# Designing a minibinder against a DUF5753 domain

The target was the DUF5753 domain-containing protein from Streptomonospora nanhaiensis.

Target sequence: MPDEWRDFIKLERSARCIRDRAGEVVPGLLQSPLYARTIYRRADRGAPDQRIEALVSARTDRLRHLREGTALCCVIDETILRRPIGSVDVMIDQLEHLQRLCSDPLIQVNIVPYDAPGRPVVQGAFRVMTLDAGRQVAHVDHCLGESVVSRLEDVQQCLTWFGELQSEALPPGASLDLIDRIRRELSDG

Starting minibinder: NRRRDEALESFEFAYRLFKKNGSKKLLKLLDKAYKEFEYNDLSDEELDDMKFYLSSFVDRFISFFR

In silico complex, binder last:
Amino acid sequence: MPDEWRDFIKLERSARCIRDRAGEVVPGLLQSPLYARTIYRRADRGAPDQRIEALVSARTDRLRHLREGTALCCVIDETILRRPIGSVDVMIDQLEHLQRLCSDPLIQVNIVPYDAPGRPVVQGAFRVMTLDAGRQVAHVDHCLGESVVSRLEDVQQCLTWFGELQSEALPPGASLDLIDRIRRELSDG
Amino acid sequence: NRRRDEALESFEFAYRLFKKNGSKKLLKLLDKAYKEFEYNDLSDEELDDMKFYLSSFVDRFISFFR
């Protein structure tokens, strides 16, 4: 594999902690197969079903291949959970998937409420991975591709933003209550 | 080999997506991975790693452009 791709695989698989700030959709590691399938189909409506299912299968396998004991901490804006991806049923399925995943103590989800009073201005998706010996790297997507960021100043900036986002988010218990409330609202209609 | 077939489908998805929307840099990166995939007898573990890599690469791209 090319060095860039080997580094990405090594980073995710060797991380002891993954901090993930969602952008436009639920973080990939937390997506249900149905939610992921809907996104992939929208990206290429003409692709054969088997091609879509290969990507969905890879997505569902990815969480299981994290290093044992890895903590996954995700910050998700409430607006992401309310933005429709496909039908109401797709969204309900995704919300139930989040509820199931959060029974694992290694998976923490914090929801930033729509009306958070100190809402940070940070808009983009990013991830910070903590490796052995305290080494940290950031991963940032952009319109020309992706970047693995290891410059200390830039990683520290991402950690500062993540902390600010968490401080405006609901704690885990209240976040789960909000997820359940949104799910019930969609079910009622 | 089912794993190899799934990796190939993931390459085809990525190529179609990146030709439509991606940069020449992204296509060159995809070409390097494809050559490694084509010219090596990858183990089942290496095929799974390749599928994860392609899935994550595609996801990051799709998330940005949506």
């Amino acid at each position: 594999m090319p060095d860039e791709w080997r580094d990405f695989i090594k980073l995710e698989r060797s991380a002891r902690c993954i901090r993930d700030r969602a952008g436009e959709v639920v973080p990939g590691l937390l997506q249900s197969p149905l939610y992921a399938r809907t996104i992939y189909r929208r990206a290429d409506r003409g692709a054969p079903d088997q091609r879509i299912e290969a990507l969905v299968s890879a997505r569902t396998d990815r969480l299981r291949h994290l290093r044992e004991g890895t903590a996954l901490c995700c910050v998700i804006d409430e607006t992401i959970l309310r933005r429709p991806i496909g039908s109401v049923d797709v969204m309900i399925d995704q919300l139930e998937h989040l509820q199931r995943l959060c029974s694992d103590p290694l998976i923490q989800v914090n929801i930033v409420p729509y009306d958070a009073p100190g809402r940070p201005v940070v808009q983009g998706a990013f991830r910070v991975m903590t490796l052995d010996a305290g080494r940290q790297v950031a991963h940032v997507d952009h319109c020309l591709g992706e970047s693995v960021v290891s410059r200390l100043e830039d990683v520290q900036q991402c950690l500062t933003w993540f902390g600010e986002l968490q401080s405006e988010a609901l704690p885990p218990g209240a976040s789960l209550d909000l997820i359940d409330r949104i799910r019930r609202e969609l079910s009622d209609g | 080999n089912r794993r190899r077939d799934e990796a190939l489908e993931s390459f085809e998805f990525a190529y179609r997506l990146f030709k439509k929307n991606g940069s020449k840099k992204l296509l060159k990166l995809l070409d390097k991975a494809y050559k490694e995939f084509e010219y090596n007898d990858l183990s089942d573990e290496e095929l799974d790693d390749m599928k994860f890599y392609l899935s994550s690469f595609v996801d990051r791209f799709i998330s940005f452009f949506r």

Every structure and binding effect described here was computed, and none was measured.

1. The substitution A33->V was predicted to weaken binding. Alanine 33, in the binder's second helix, had rested against target W5, and with valine there the complex could not be modelled with confidence. A branched side chain may have crowded the tryptophan or suited the helix less well. The starting design remained the running best.

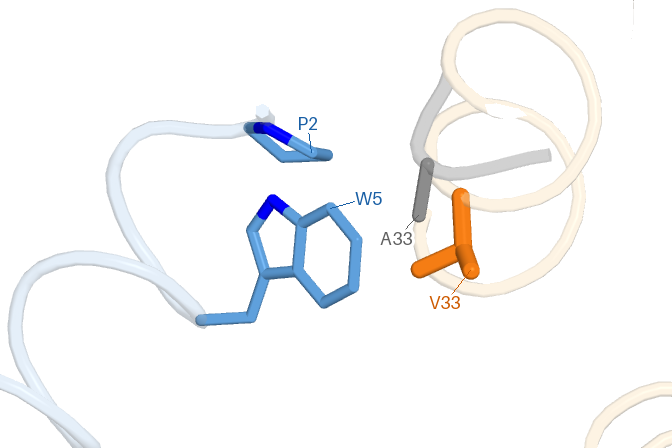
A33->V is shown near target P2 and W5, with the old side chain in gray, the new one in orange and target residues in blue. These views use one predicted model apiece and draw its polar contacts as dashes; the text counts only contacts that most of the models share.

2. With K51->R, in the third helix, the binder was predicted to bind much more tightly. The lysine had only grazed target A58. Arginine lay against that residue, hydrogen-bonded to target S57 and formed a salt bridge with target D61, while binder E6 also gained a hydrogen bond to S57. The broad guanidinium group can serve several partners at once, which probably explained its advantage over lysine. This variant became the running best.

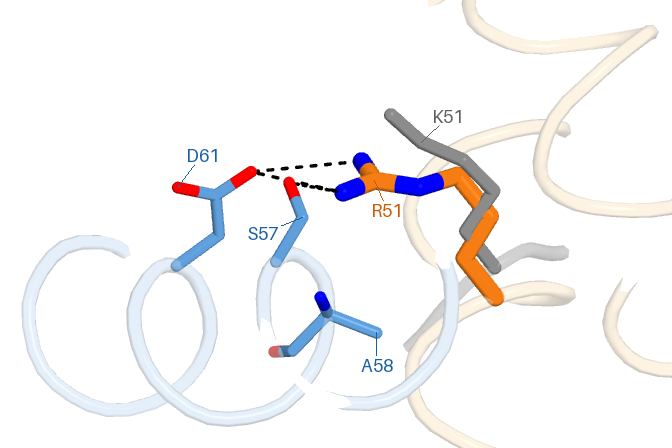
K51->R is shown with target S57, A58 and D61.

3. L42->F/F52->D/R60->P gave a large predicted loss, and no reliable binding mode emerged. Binder L42, in a loop, had made no lasting contact, but F52 had covered target I9, A58, D61, R62 and H65, and R60 had engaged target H139 and D141. Aspartate removed a broad aromatic surface, while proline removed a positive charge and may have bent the third helix. The effects could not be separated, and none of the substitutions was kept.

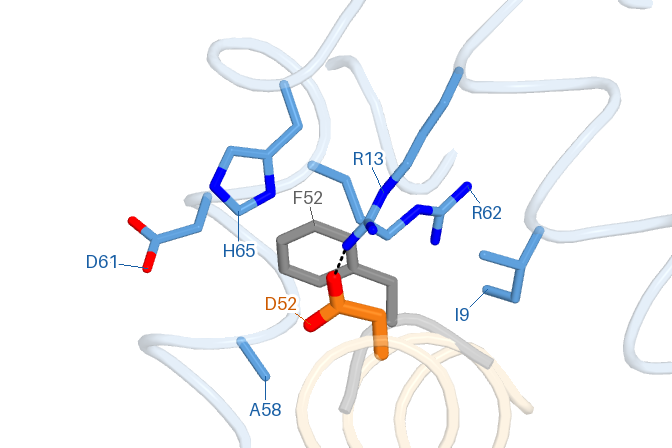
F52->D is shown with target I9, R13, A58, D61, R62 and H65.

4. E46->R/D49->E/S55->D was predicted to destabilize the complex severely, leaving its arrangement uncertain. All three lay in the third helix, where E46 had no consistent partner, D49 touched target I9 and paired with target R13, and S55 hydrogen-bonded to target Y40 and R59. Placing a charge in the serine's position may have been costly, although either of the other changes could have contributed. The running best was unchanged.

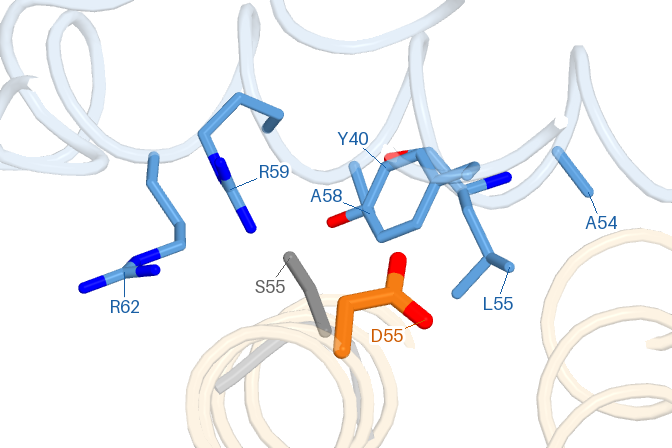
S55->D is shown on the earlier design's pose, with target Y40, A54, L55, A58, R59 and R62.

5. The variant F13->Y/E36->Y/D59->H was predicted to bind worse and was set aside. In the first helix, Y13 kept the phenylalanine's contacts with target Y40, D44, A47, R51, I52 and L55, and added a hydrogen bond to the Y40 backbone. Binder Y36 touched target M1 but gave up a salt bridge to target R6. Binder H59 hydrogen-bonded to target Q31 and R59, replacing the aspartate's salt bridge to R59 and hydrogen bond to Y40. The new contacts may not have compensated for the lost charge pairs.

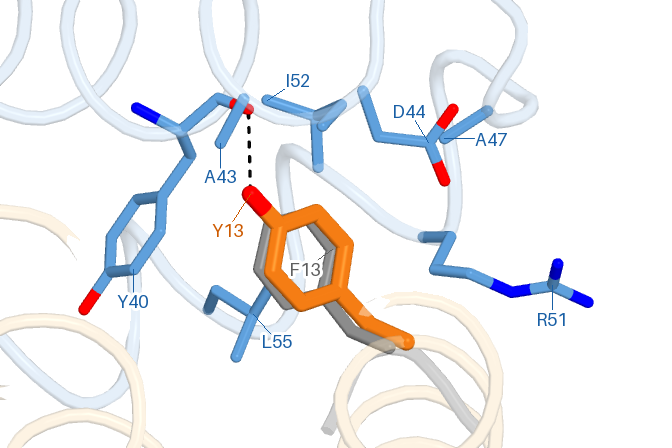
F13->Y is shown with target Y40, A43, D44, A47, R51, I52 and L55.

6. On its own, F13->Y was predicted to weaken binding greatly, and it was not retained. No dependable placement of the binder was found. The phenylalanine had occupied a largely nonpolar site around target Y40, I52 and L55, where burying a hydroxyl could be expensive. Tyrosine had fitted there in variant 5, however, so a simple clash was an incomplete explanation.

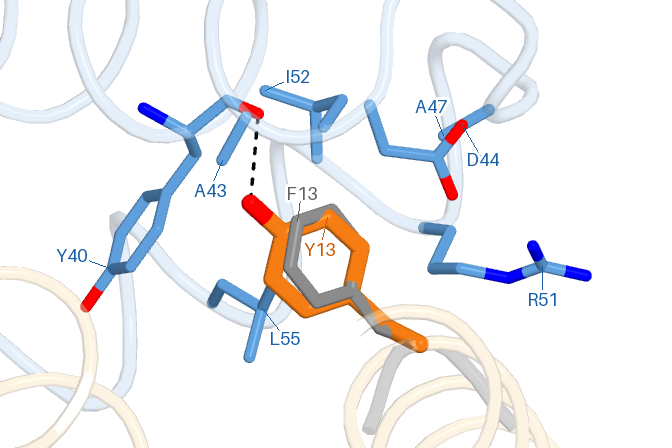
F13->Y is shown among target Y40, A43, D44, A47, R51, I52 and L55.

7. A large predicted loss followed E9->D/M50->A/F52->V, for which the model settled on no trustworthy complex. Binder E9 had hydrogen-bonded to target Q50 and paired with target R51, M50 had lacked a regular contact, and F52 had spread across the surface around target D61, R62 and H65. Each side chain became shorter, so reduced reach and coverage were plausible causes, though no single substitution could be blamed. The variant was dropped.

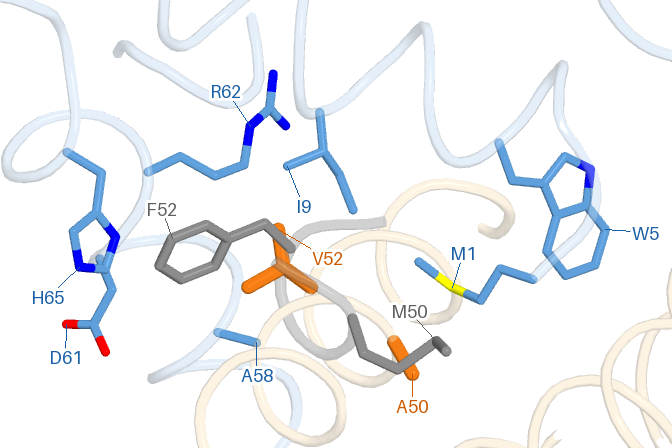
F52->V and M50->A are shown with target M1, W5, I9, A58, D61, R62 and H65.

8. L29->R, in the second helix, was predicted to stabilize the complex. The leucine had no persistent contact with the target, whereas arginine formed salt bridges with target E4 and E146. Binder Y53 also left target I9 and hydrogen-bonded to E4, and binder D59 paired with target R62. A long cationic side chain appeared to exploit an acidic patch that leucine could not use. The new running best carried R29 together with R51.

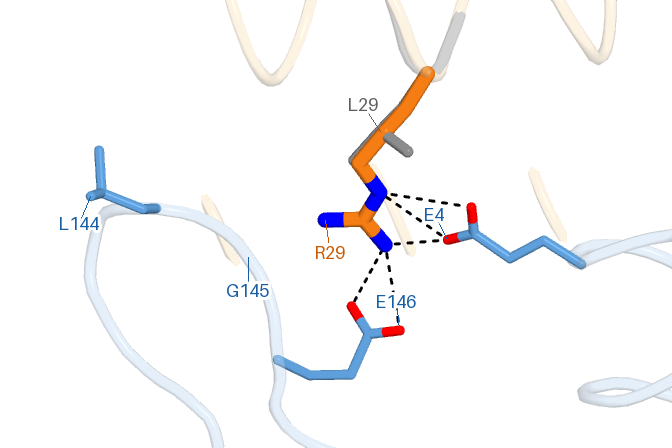
L29->R is shown with target E4, L144, G145 and E146.

9. With I62->E, the binder was predicted to bind more weakly. The isoleucine, late in the third helix, had packed against target Y40 and A43. Glutamate instead touched target V25 and I39 and formed a salt bridge with target R42, while binder R51 lost its hydrogen bond to target S57. Nonpolar packing seemed to be worth more here than the added charge pair, and I62 stayed.

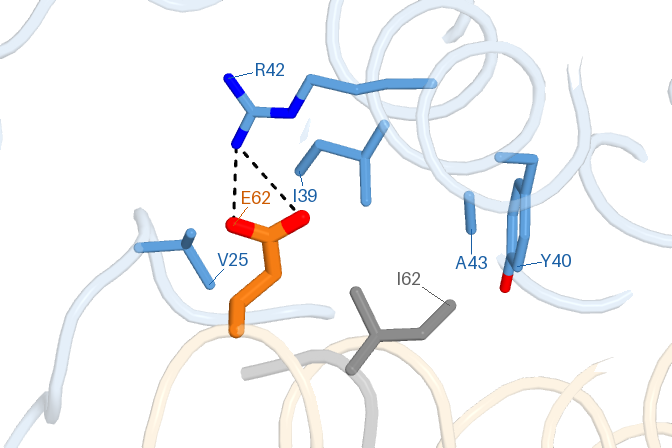
I62->E is shown with target V25, I39, Y40, R42 and A43.

10. E12->A left predicted binding essentially unchanged. Both glutamate and alanine at this first-helix position touched target R51, and binder Y53 regained contact with target I9. The glutamate had not formed a salt bridge in the running best, which may explain why its charge was dispensable. The substitution was not adopted.

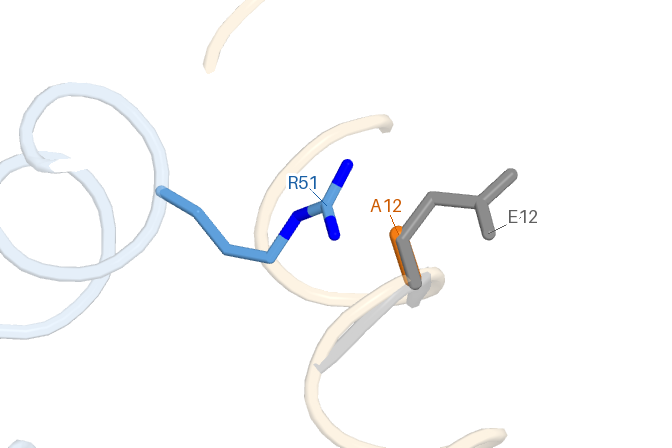
E12->A is shown beside target R51.

11. R51->M was predicted to bind far worse, with no convincing docked structure. Methionine is long and flexible, but it could reproduce neither the salt bridge to target D61 nor the arginine's hydrogen bond to target S57. Since lysine had also been much poorer, the position seemed to need more than length or charge alone. Binder R51 was retained.

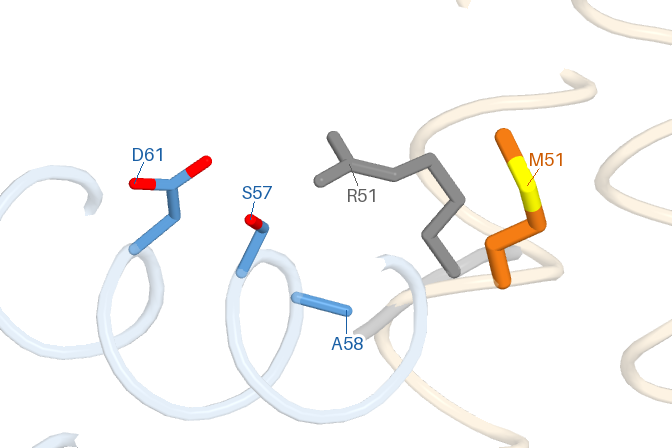
R51->M is shown with target S57, A58 and D61.

12. S56->Y made no appreciable difference to predicted binding. Serine and tyrosine both touched target F8 from the third helix. Binder D59 lost its packing against target Y40, while binder R60 was no longer close to the like-charged target R127. The site apparently had room for a ring without rewarding it, and the running best kept serine.

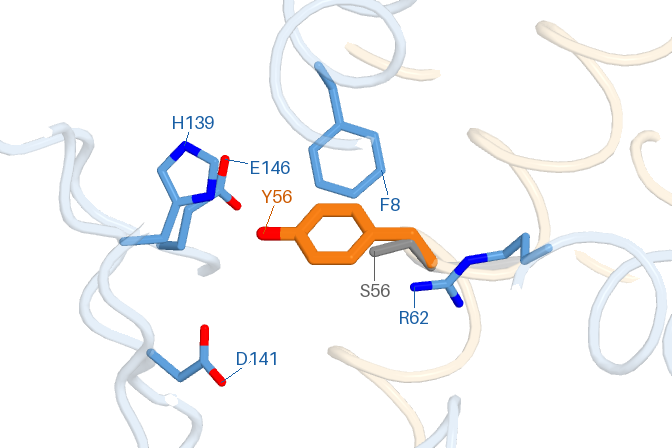
S56->Y is shown with target F8, R62, H139, D141 and E146.

13. The first-helix substitutions E9->Q/S10->Y/E12->R were predicted to destabilize the complex greatly. Binder Q9 hydrogen-bonded to target R51 but lost the salt bridge, and R12 brought a positive charge close to that same arginine. Binder Y10 added hydrogen bonds to target Y40 and the backbone of target L55, yet binder R51 and Y53 lost theirs to target S57 and E4. Repulsion and a shift caused by the bulky tyrosine were both possible explanations. None of the three was carried forward.

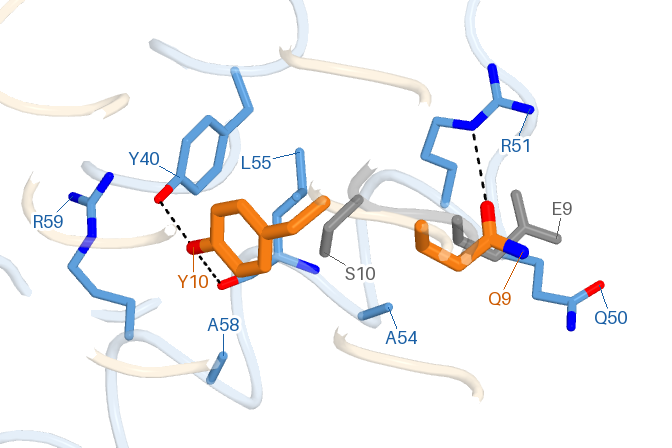
E9->Q and S10->Y are shown with target Y40, Q50, R51, A54, L55, A58 and R59.

14. R51->Y brought a large predicted loss, and the binder's position became uncertain. Tyrosine can donate a hydrogen bond, but its rigid, neutral ring could not replace the salt bridge to target D61. Together with the lysine and methionine results, this suggested a specific preference for guanidinium beside target S57 and D61. The running best stood.

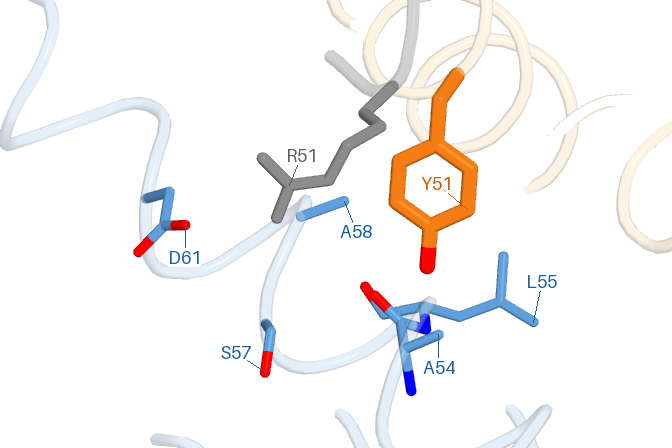
R51->Y is shown with target A54, L55, S57, A58 and D61.

15. E9->L/E36->Q/R66->I was predicted to strengthen binding. Binder L9 gave up its polar bonds but packed against target Q50, R51 and A54, while binder E12 took up a salt bridge to that arginine. Binder Q36 lay against target W5, shedding both a salt bridge to target R6 and an unfavorable approach to target D3. At the C-terminus, I66 exchanged a salt bridge to target E24 and proximity to the like-charged target R83 for packing on target I39, R42 and A43. Better packing and less repulsion may explain the gain, which belonged to the set as a whole. All three entered the running best.

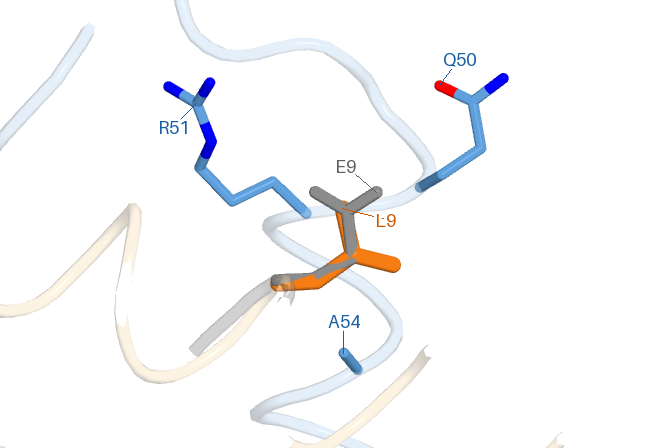
E9->L is shown with target Q50, R51 and A54.

16. F64->K was predicted to bind about as well as the running best. The phenylalanine, near the end of the third helix, had touched target D141, H142 and C143, whereas lysine found no steady partner. Losing these contacts cost little, suggesting that this edge of the interface contributed only modestly. F64 was kept.

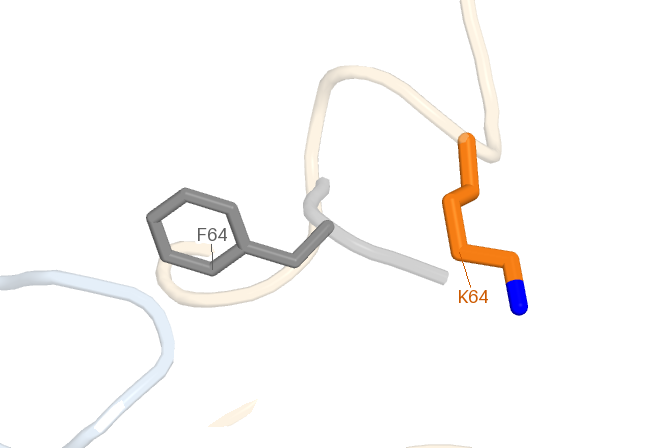
F64->K is shown with the old binder laid onto the new pose and no target residue close enough to be drawn.

17. D49->Q was neutral for predicted binding and was not taken up. Glutamine preserved the packing against target W5 and I9 but lost the salt bridge to target R13, and binder F52 regained contact with I9. Binder E45 also paired with R13, which may have made the aspartate's charge redundant.

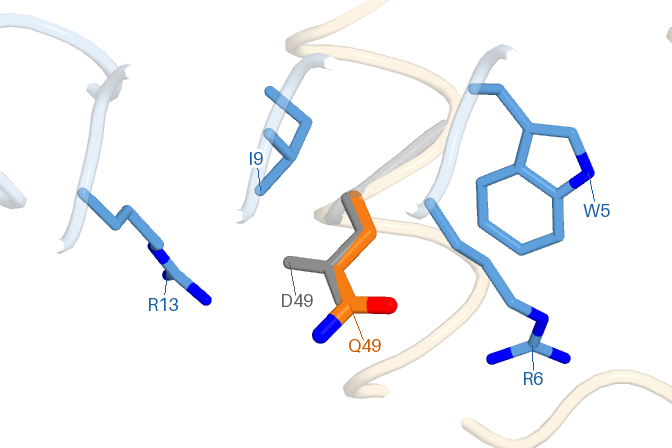
D49->Q is shown with target W5, R6, I9 and R13.

18. With R16->S/F52->L/F64->K, the binder was predicted to bind much more weakly, and the variant was discarded. In the first helix, S16 replaced a salt bridge to target D44 with a hydrogen bond. Binder L52 still touched target D61, R62 and H65, though with a smaller side chain, and K64 touched only target C143. Binder E45 also lost its pairing with target R13. Because F64->K alone had been neutral, the loss probably involved position 16, position 52 or the combination.

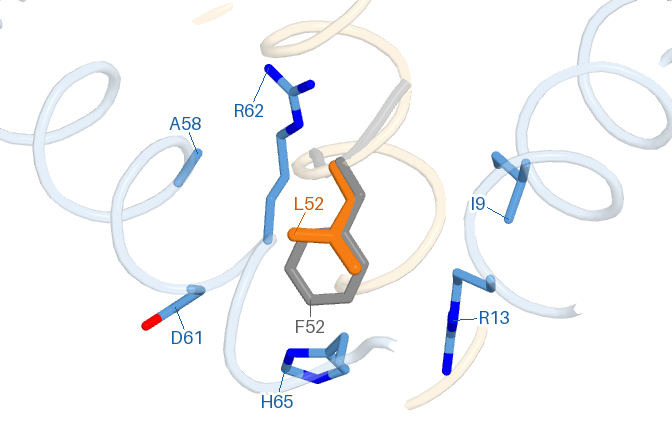
F52->L is shown with target I9, R13, A58, D61, R62 and H65.

The best design overall was variant 15, which carried E9->L/L29->R/E36->Q/K51->R/R66->I relative to the start. It was predicted to bind far better than the starting design, with a confidently modelled interface.

Final minibinder: NRRRDEALLSFEFAYRLFKKNGSKKLLKRLDKAYKQFEYNDLSDEELDDMRFYLSSFVDRFISFFI

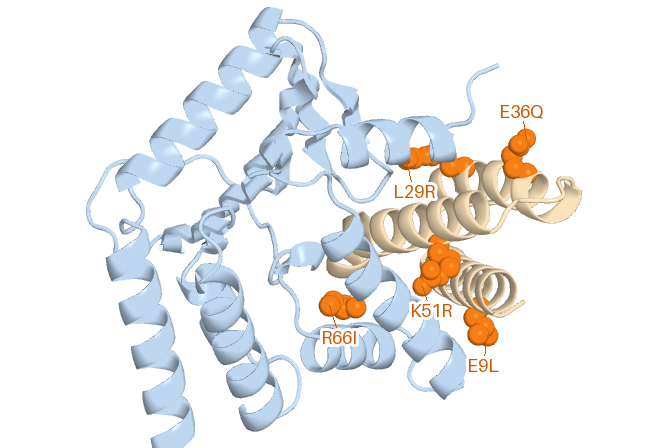
The final complex is shown with the target in pale blue, the binder in pale orange and the side chains that differ from the start as orange spheres.

The predictions favored arginine at two binder positions: 51, facing target S57 and D61, and 29, facing target E4 and E146. They also favored nonpolar side chains on the surface around target Y40, with phenylalanine at binder position 13 and isoleucine at 62. Leucine at 9, glutamine at 36 and isoleucine at 66 were favored as a group. Binder F52, against target D61, R62 and H65, seemed worth preserving, as did the salt bridges from binder R16, D59 and R60 to target D44, R59 and D141, respectively, although these residues were only ever changed in combinations. Binder positions 12, 49, 56 and 64 each tolerated the one substitution tested there alone.

The predictions argued against lysine, methionine or tyrosine at binder position 51, valine at 33, tyrosine at 13 and glutamate at 62. Less directly, they discouraged a smaller side chain at 52 and an added positive charge beside target R51. Overall, they favored a binder that kept its hydrophobic packing and reached the target's acidic patches with well-placed arginines.